# Designing a minibinder against phospholipase A2 A2-actitoxin-Cgg2a

The target is phospholipase A2 A2-actitoxin-Cgg2a, from Actiniaria.

Target sequence: GVWQFAYMIAKYTGRNPLDYWGYGCWCGLGGKGNPVDAVDRCCYVHDVCYNSITQGPRPTCSRIAPYHKNYYFTGKKCSTGWLTSKCGRAICACDIAAVKCFRRNHFNKKYRLYKKNIC

Starting binder sequence: NFFEKYGINEKIIEIFIEFAEFLMEQIEESKDDPEAYFILKIMFKSILIVLVSYVKKNPGSDLEEEIDELKKKIEKDENLSEIYQSVEKEIN

None of these binders was made or assayed, so every structure and binding effect described here is a prediction.

## 1. E14G/Y84F

Binder residues E14 in helix 2 and Y84 in helix 5 make no lasting contact with the target. What does E14G/Y84F do?

Predicted binding is essentially unchanged, and the starting design remains the current lead. Neither new residue engages the target, which probably explains the indifference, although the binder's M43 picks up target L29.

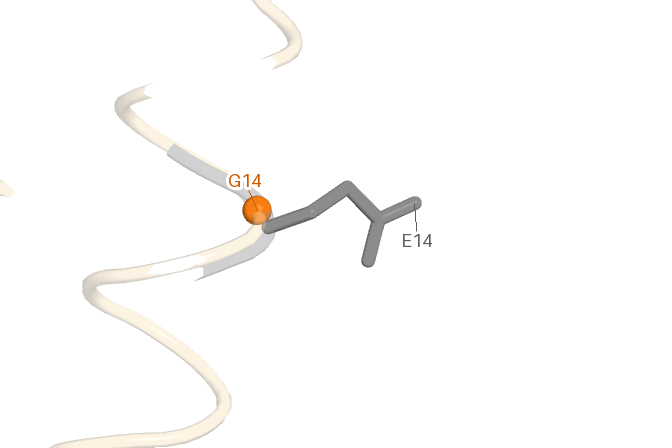
The site of E14G, with the old side chain in gray and the new residue in orange; target residues, blue in these close-ups, are too distant to appear. Throughout, dashed lines are the polar contacts of just the one model drawn; the text counts only contacts that most of the models share.

## 2. I15F

The binder's I15, in helix 2, rests against target P17. How does the larger side chain of I15F fare?

It is predicted to diminish binding and is set aside. F15 keeps P17 and also reaches target A10 and N16. The added contacts do not explain the loss, though a rigid ring may fit here less comfortably than isoleucine.

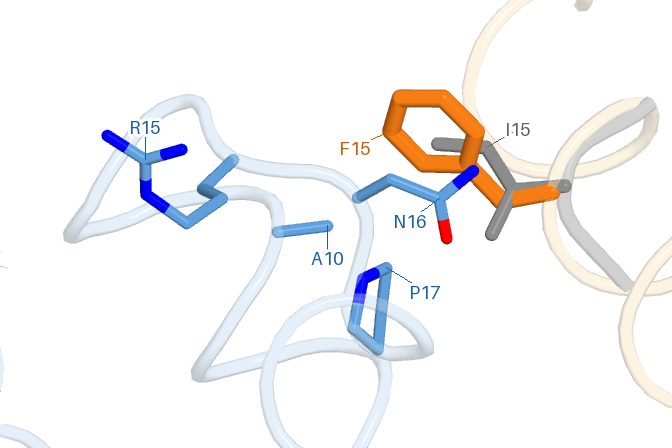
I15F beside target A10, R15, N16 and P17.

## 3. F2I

In binder helix 1, F2 lies against target W3. What follows from F2I?

The mutation is expected to enhance affinity, and this design becomes the current lead. I2 touches the same tryptophan, so the contacts offer no clear explanation. A smaller hydrophobic side chain may simply settle more easily there.

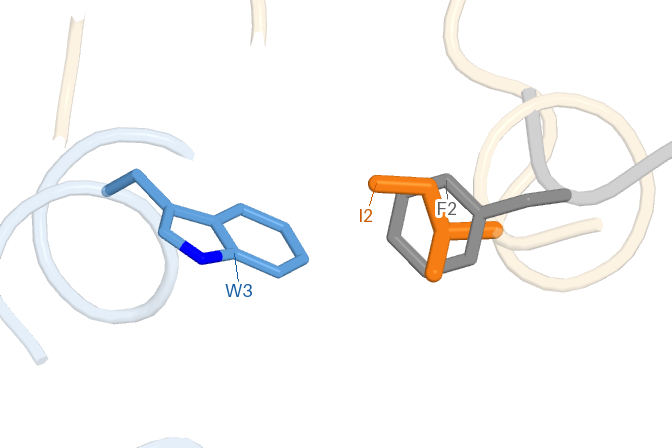
F2I next to target W3.

## 4. Y6F

Binder Y6, in helix 1, touches target W3, Y7 and F73, and forms a backbone hydrogen bond with Y7 and a hydrogen bond to F73's backbone. What happens when Y6F removes its hydroxyl?

Affinity is expected to fall, so Y6 stays. F6 keeps the aromatic contacts and the bond with Y7, and both it and binder K5 reach target Y72. The bond to F73 disappears, however, suggesting that the hydroxyl is worth more than the extra packing.

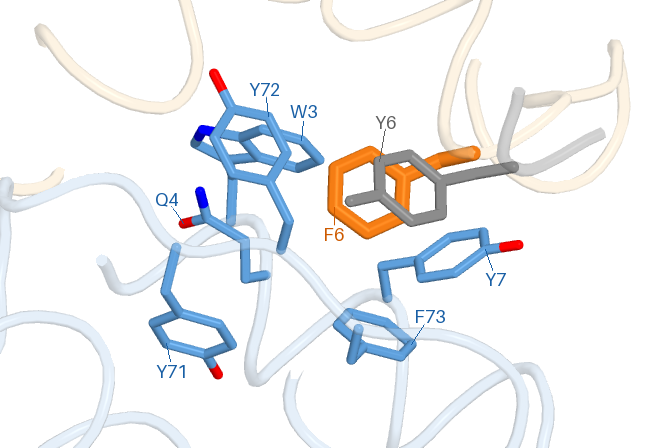
Y6F among target W3, Q4, Y7, Y71, Y72 and F73.

## 5. E18Y

On binder helix 2, E18 hydrogen-bonds to target N16 and leans on target L18. How does E18Y compare?

This design is predicted to diminish binding and is dropped. Y18 still meets the leucine but loses the bond to N16, the likely cost. A new hydrogen bond from binder S46 to the backbone of target W3 apparently cannot compensate.

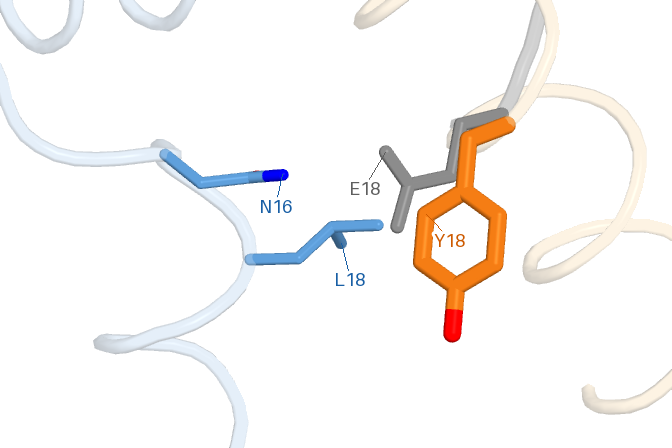
E18Y with target N16 and L18.

## 6. L40N

The binder's L40, in helix 3, nestles against target W21 and L29. What is the effect of L40N?

It is expected to reduce affinity sharply, and the current lead stands. N40 loses W21 and only grazes L29. A short, polar amide is probably a poor cover for this hydrophobic patch.

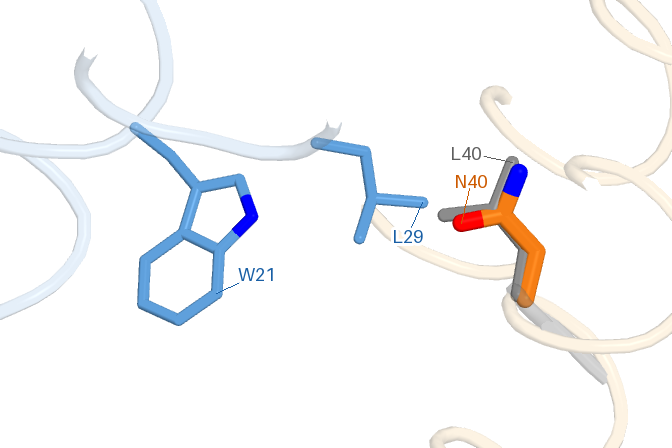
L40N near target W21 and L29.

## 7. Q26M/V50L

Binder Q26 in helix 2 only brushes target W21, while V50 in helix 3 sits against target W3. What comes of Q26M/V50L?

Together they are predicted to diminish binding, and neither is kept. M26 remains at the fringe of W21, and L50 still touches W3. These similar contacts do not explain the decline or show which mutation causes it.

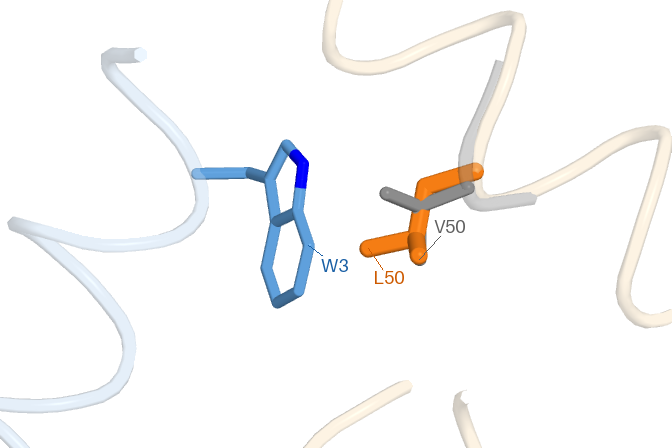
V50L beside target W3.

## 8. E18H/F22I

In binder helix 2, E18 bonds to target N16 and touches target L18, while F22 covers target L18 and W21. How does E18H/F22I perform?

A large reduction in affinity is expected, so the pair is discarded. Both new residues touch the leucine, but H18 loses N16 and I22 loses W21. Binder F19, L40 and I42 also let go of target A6, W21 and I64, respectively, while binder I15 gains target N16 and L18 and binder Q26 bonds to W21. The missing N16 bond plausibly contributes, as in design 5, but the mutations' effects cannot be separated.

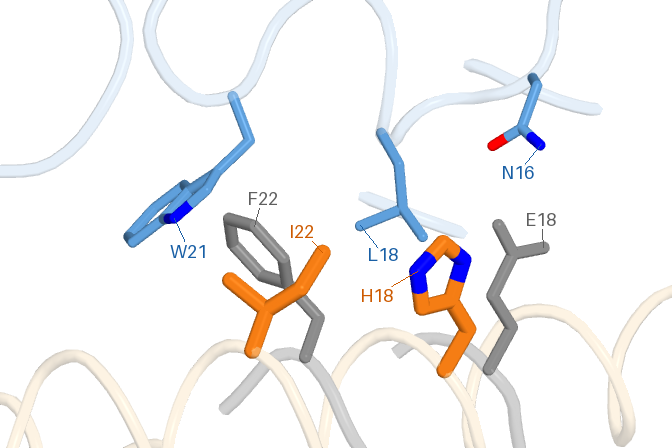
F22I and E18H with target N16, L18 and W21.

## 9. F3Y/I47L

Binder F3 in helix 1 has no stable target contact, and I47 in helix 3 touches target V2 and W3. What does F3Y/I47L bring?

The pair is predicted to boost binding and joins F2I in the current lead. Y3 now meets W3, and L47 keeps W3 while releasing V2. Binder I8 also reaches W3, as binder I2 moves from it to target N70 and Y72. Better enclosure of the tryptophan may be the reason, though neither mutation can be credited alone.

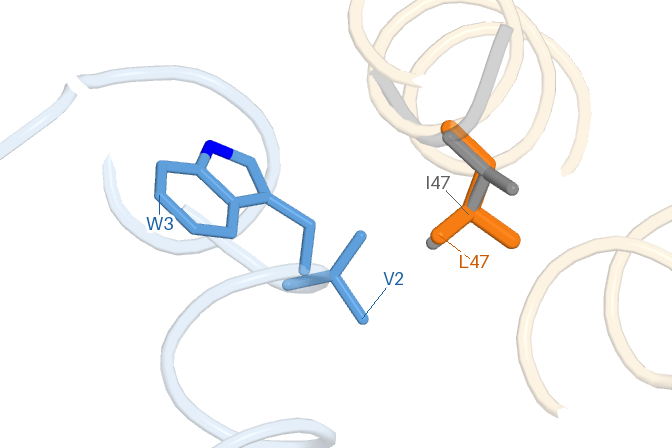
I47L near target V2 and W3.

## 10. M43A

From binder helix 3, M43 reaches target V2, W21 and Y67. What happens when M43A shortens it?

Predicted binding diminishes greatly, and methionine is retained. A43 touches only V2, probably leaving a gap where the long, flexible side chain fitted between the target's aromatic rings.

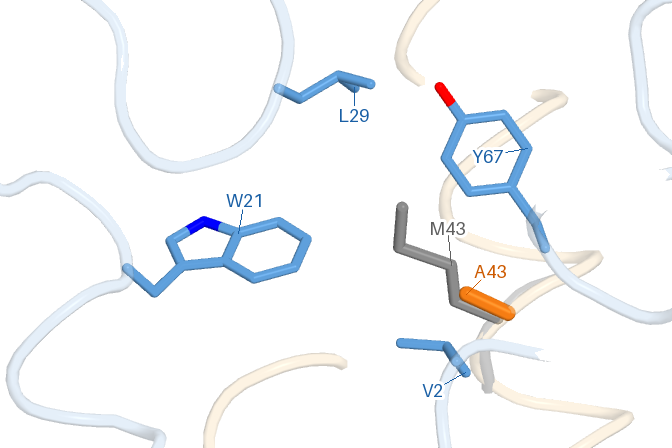
M43A among target V2, W21, L29 and Y67.

## 11. S46N

Binder S46, in helix 3, skims target V2, W3, Y67 and H68. Does S46N make a difference?

Expected affinity stays about level, and the current lead keeps S46. N46 hydrogen-bonds to the backbone of V2, W3 and H68. Binder I2 regains W3 and L47 reaches V2, but binder Y3 loses W3. The new bonds may only repay the cost of stripping water from the amide.

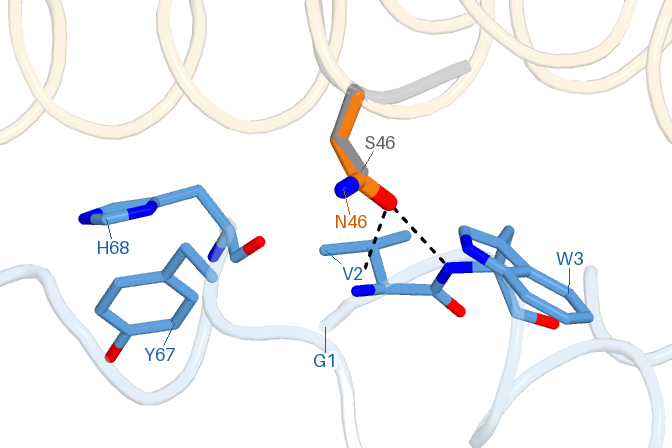
S46N with target G1, V2, W3, Y67 and H68.

## 12. Y6F/I15Q

Binder Y6 touches target W3, Y7 and F73 and hydrogen-bonds to the latter two, while binder I15 contacts target P17. What results from Y6F/I15Q?

The combination is predicted to diminish binding severely and is not adopted. F6 again loses the bond to F73's backbone. Q15 touches target N16 and P17, and binder I2 returns to W3. Design 4 implicates the missing hydroxyl; a polar residue against proline may add to the cost, but I15Q is not tried alone.

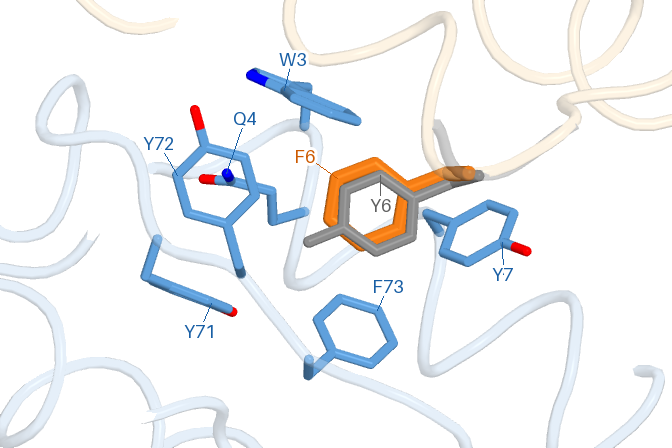
Y6F surrounded by target W3, Q4, Y7, Y71, Y72 and F73.

## 13. F22V

The ring of binder F22 lies across target L18 and W21. Where does F22V leave the design?

Predicted binding hardly moves, and the current lead stays. V22 makes only glancing contact with either residue, and binder F16 loses target Y7. Binder Q26, however, now presses against W21 and hydrogen-bonds to it, possibly making up for the ring. This hints that E18H accounts for much of the loss in design 8.

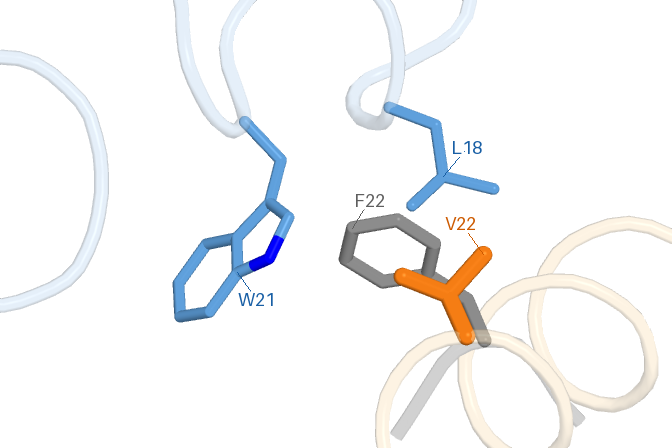
F22V beside target L18 and W21.

## 14. L23Q

Binder L23, in helix 2, also meets target W21. How does L23Q turn out?

It is expected to reduce affinity substantially, so leucine stays. Q23 scarcely reaches W21, and binder F19 loses target V2, although binder I2 regains target W3. As at binder position 40, a polar amide seems unable to replace hydrophobic contact with W21.

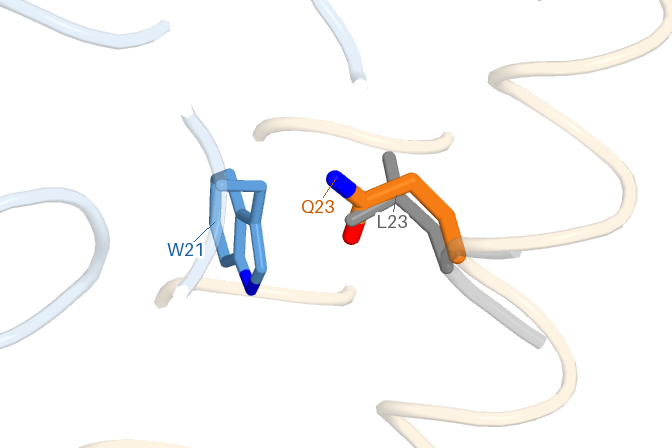
L23Q next to target W21.

## 15. Q26V

The binder's Q26 has only a marginal contact with target W21. What does Q26V change?

The mutation is predicted to diminish binding and is left behind. V26 is just as peripheral, so the contacts give no explanation. Valine, like methionine in design 7, lacks the amide that can bond to W21, and it is also less suited to a helix.

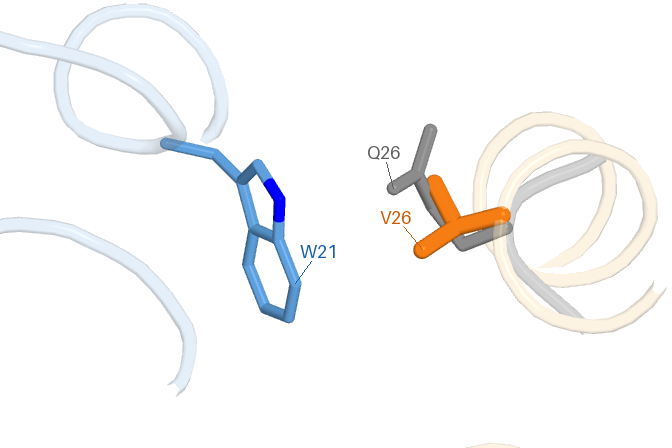
Q26V near target W21.

## 16. Y6H/E18S

Binder Y6 lies among target W3, Y7 and F73, hydrogen-bonding to Y7 and F73; binder E18 bonds to target N16 and touches target L18. How does Y6H/E18S fare?

Expected affinity drops steeply, and both mutations are rejected. H6 keeps W3, F73 and the backbone bond with Y7, but loses its packing against Y7 and its bond to F73. S18 loses N16 and hardly reaches the leucine, while binder I2 regains W3. Both shorter side chains probably contribute, in unknown proportions.

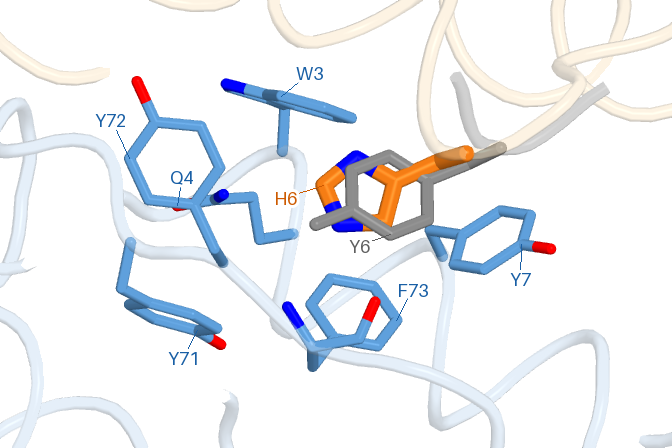
Y6H among target W3, Q4, Y7, Y71, Y72 and F73.

## 17. E18L

Binder E18 bonds to target N16 alongside target L18. What happens with the hydrophobic substitution E18L?

It is predicted to diminish binding markedly, so glutamate remains. The new leucine cannot bond to N16 and makes little contact with the target's leucine. Binder I2 also trades target N70 and Y72 for W3. Every replacement tried at position 18 loses the N16 bond, making that the likeliest shared cause.

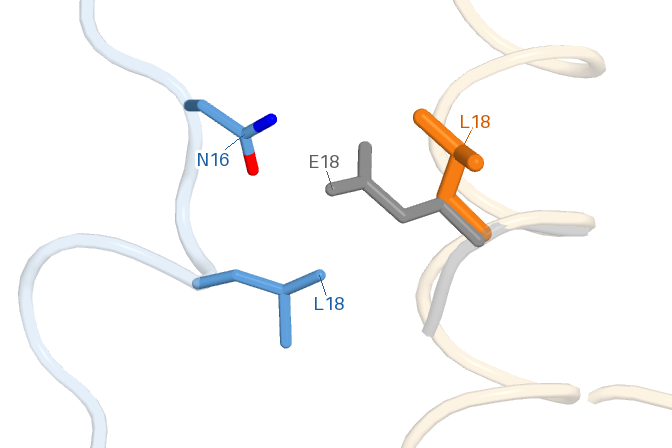
E18L with target N16 and L18.

## 18. I39Y

In binder helix 3, I39 fits against target L29 and Y67. What is the outcome of I39Y?

This design is expected to reduce affinity heavily and is not kept. Y39 retains both partners, adds target I64 and hydrogen-bonds to target R63, while binder I2 regains target W3. The contacts do not account for the loss; the bulky ring may strain the fit.

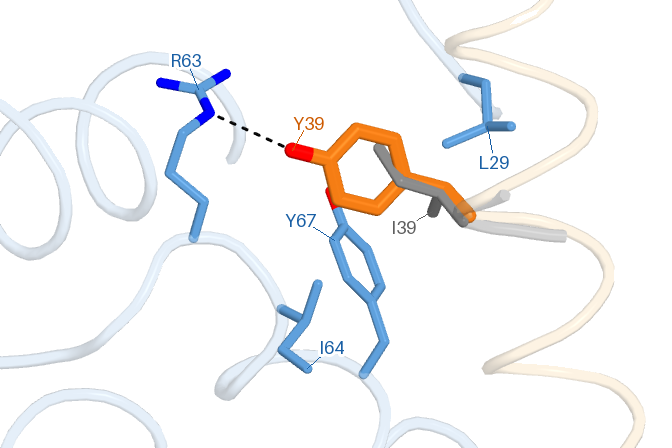
I39Y among target L29, R63, I64 and Y67.

## 19. M43L/V50M

Along binder helix 3, M43 contacts target V2, W21 and Y67, and V50 contacts target W3. What does M43L/V50M do?

The pair is predicted to diminish binding drastically, and the current lead holds. The binder cannot be placed reliably on the target, so its new contacts are unknown. Design 10 suggests that position 43 needs methionine's reach, but V50M could also be responsible.

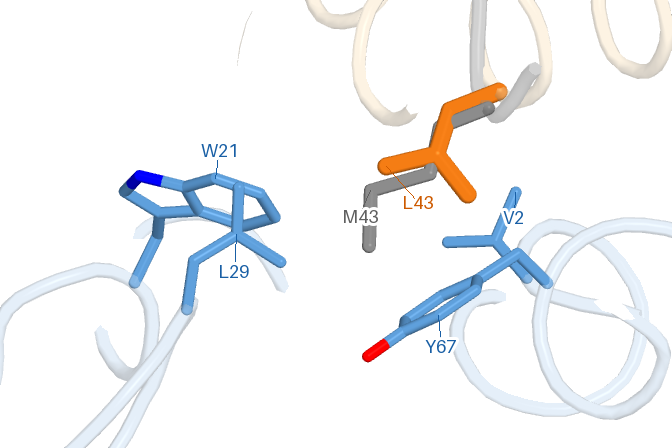
M43L with target V2, W21, L29 and Y67.

## What the target wants from a binder

The best design overall is design 9, carrying F2I/F3Y/I47L. It is predicted to bind far better than the starting binder, with a confidently modelled interface.

Final binder sequence: NIYEKYGINEKIIEIFIEFAEFLMEQIEESKDDPEAYFILKIMFKSLLIVLVSYVKKNPGSDLEEEIDELKKKIEKDENLSEIYQSVEKEIN

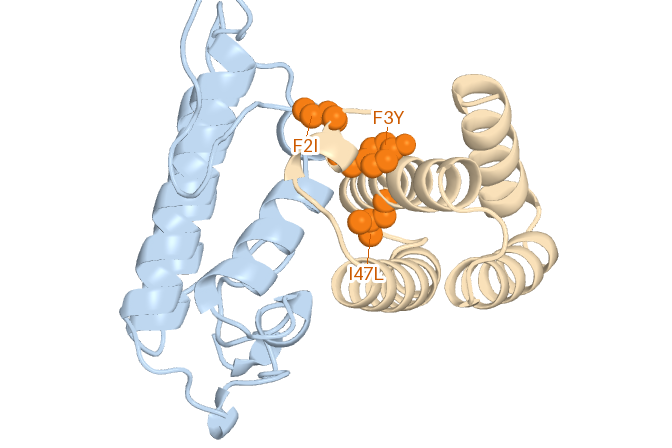
The final complex, with the target in pale blue, the binder in pale orange and the side chains that differ from the start as orange spheres.

The predictions favor close hydrophobic cover of target W3, supplied by binder Y3, Y6, I8, F16, L47 and V50, with isoleucine rather than phenylalanine nearby at position 2. Around target W21, L29 and Y67, they favor aliphatic binder residues: leucine at 23 and 40, isoleucine at 39 and a long methionine at 43. Binder F22 is more forgiving and tolerates valine.

The polar groups favored are the hydroxyl of binder Y6, bonded to the backbone of target F73, and the carboxylate of binder E18, bonded to target N16. Glutamine is also preferred at binder position 26. Binder F19, which spans target V2, A6, L18 and W21, and the salt bridge from binder E35 to target R63 persist in the final model, but neither position is varied.

The predictions argue against polar replacements for the leucines beside W21, against shortening binder M43, and against aromatic rings at binder positions 15 and 39, where more contacts come with weaker predicted binding.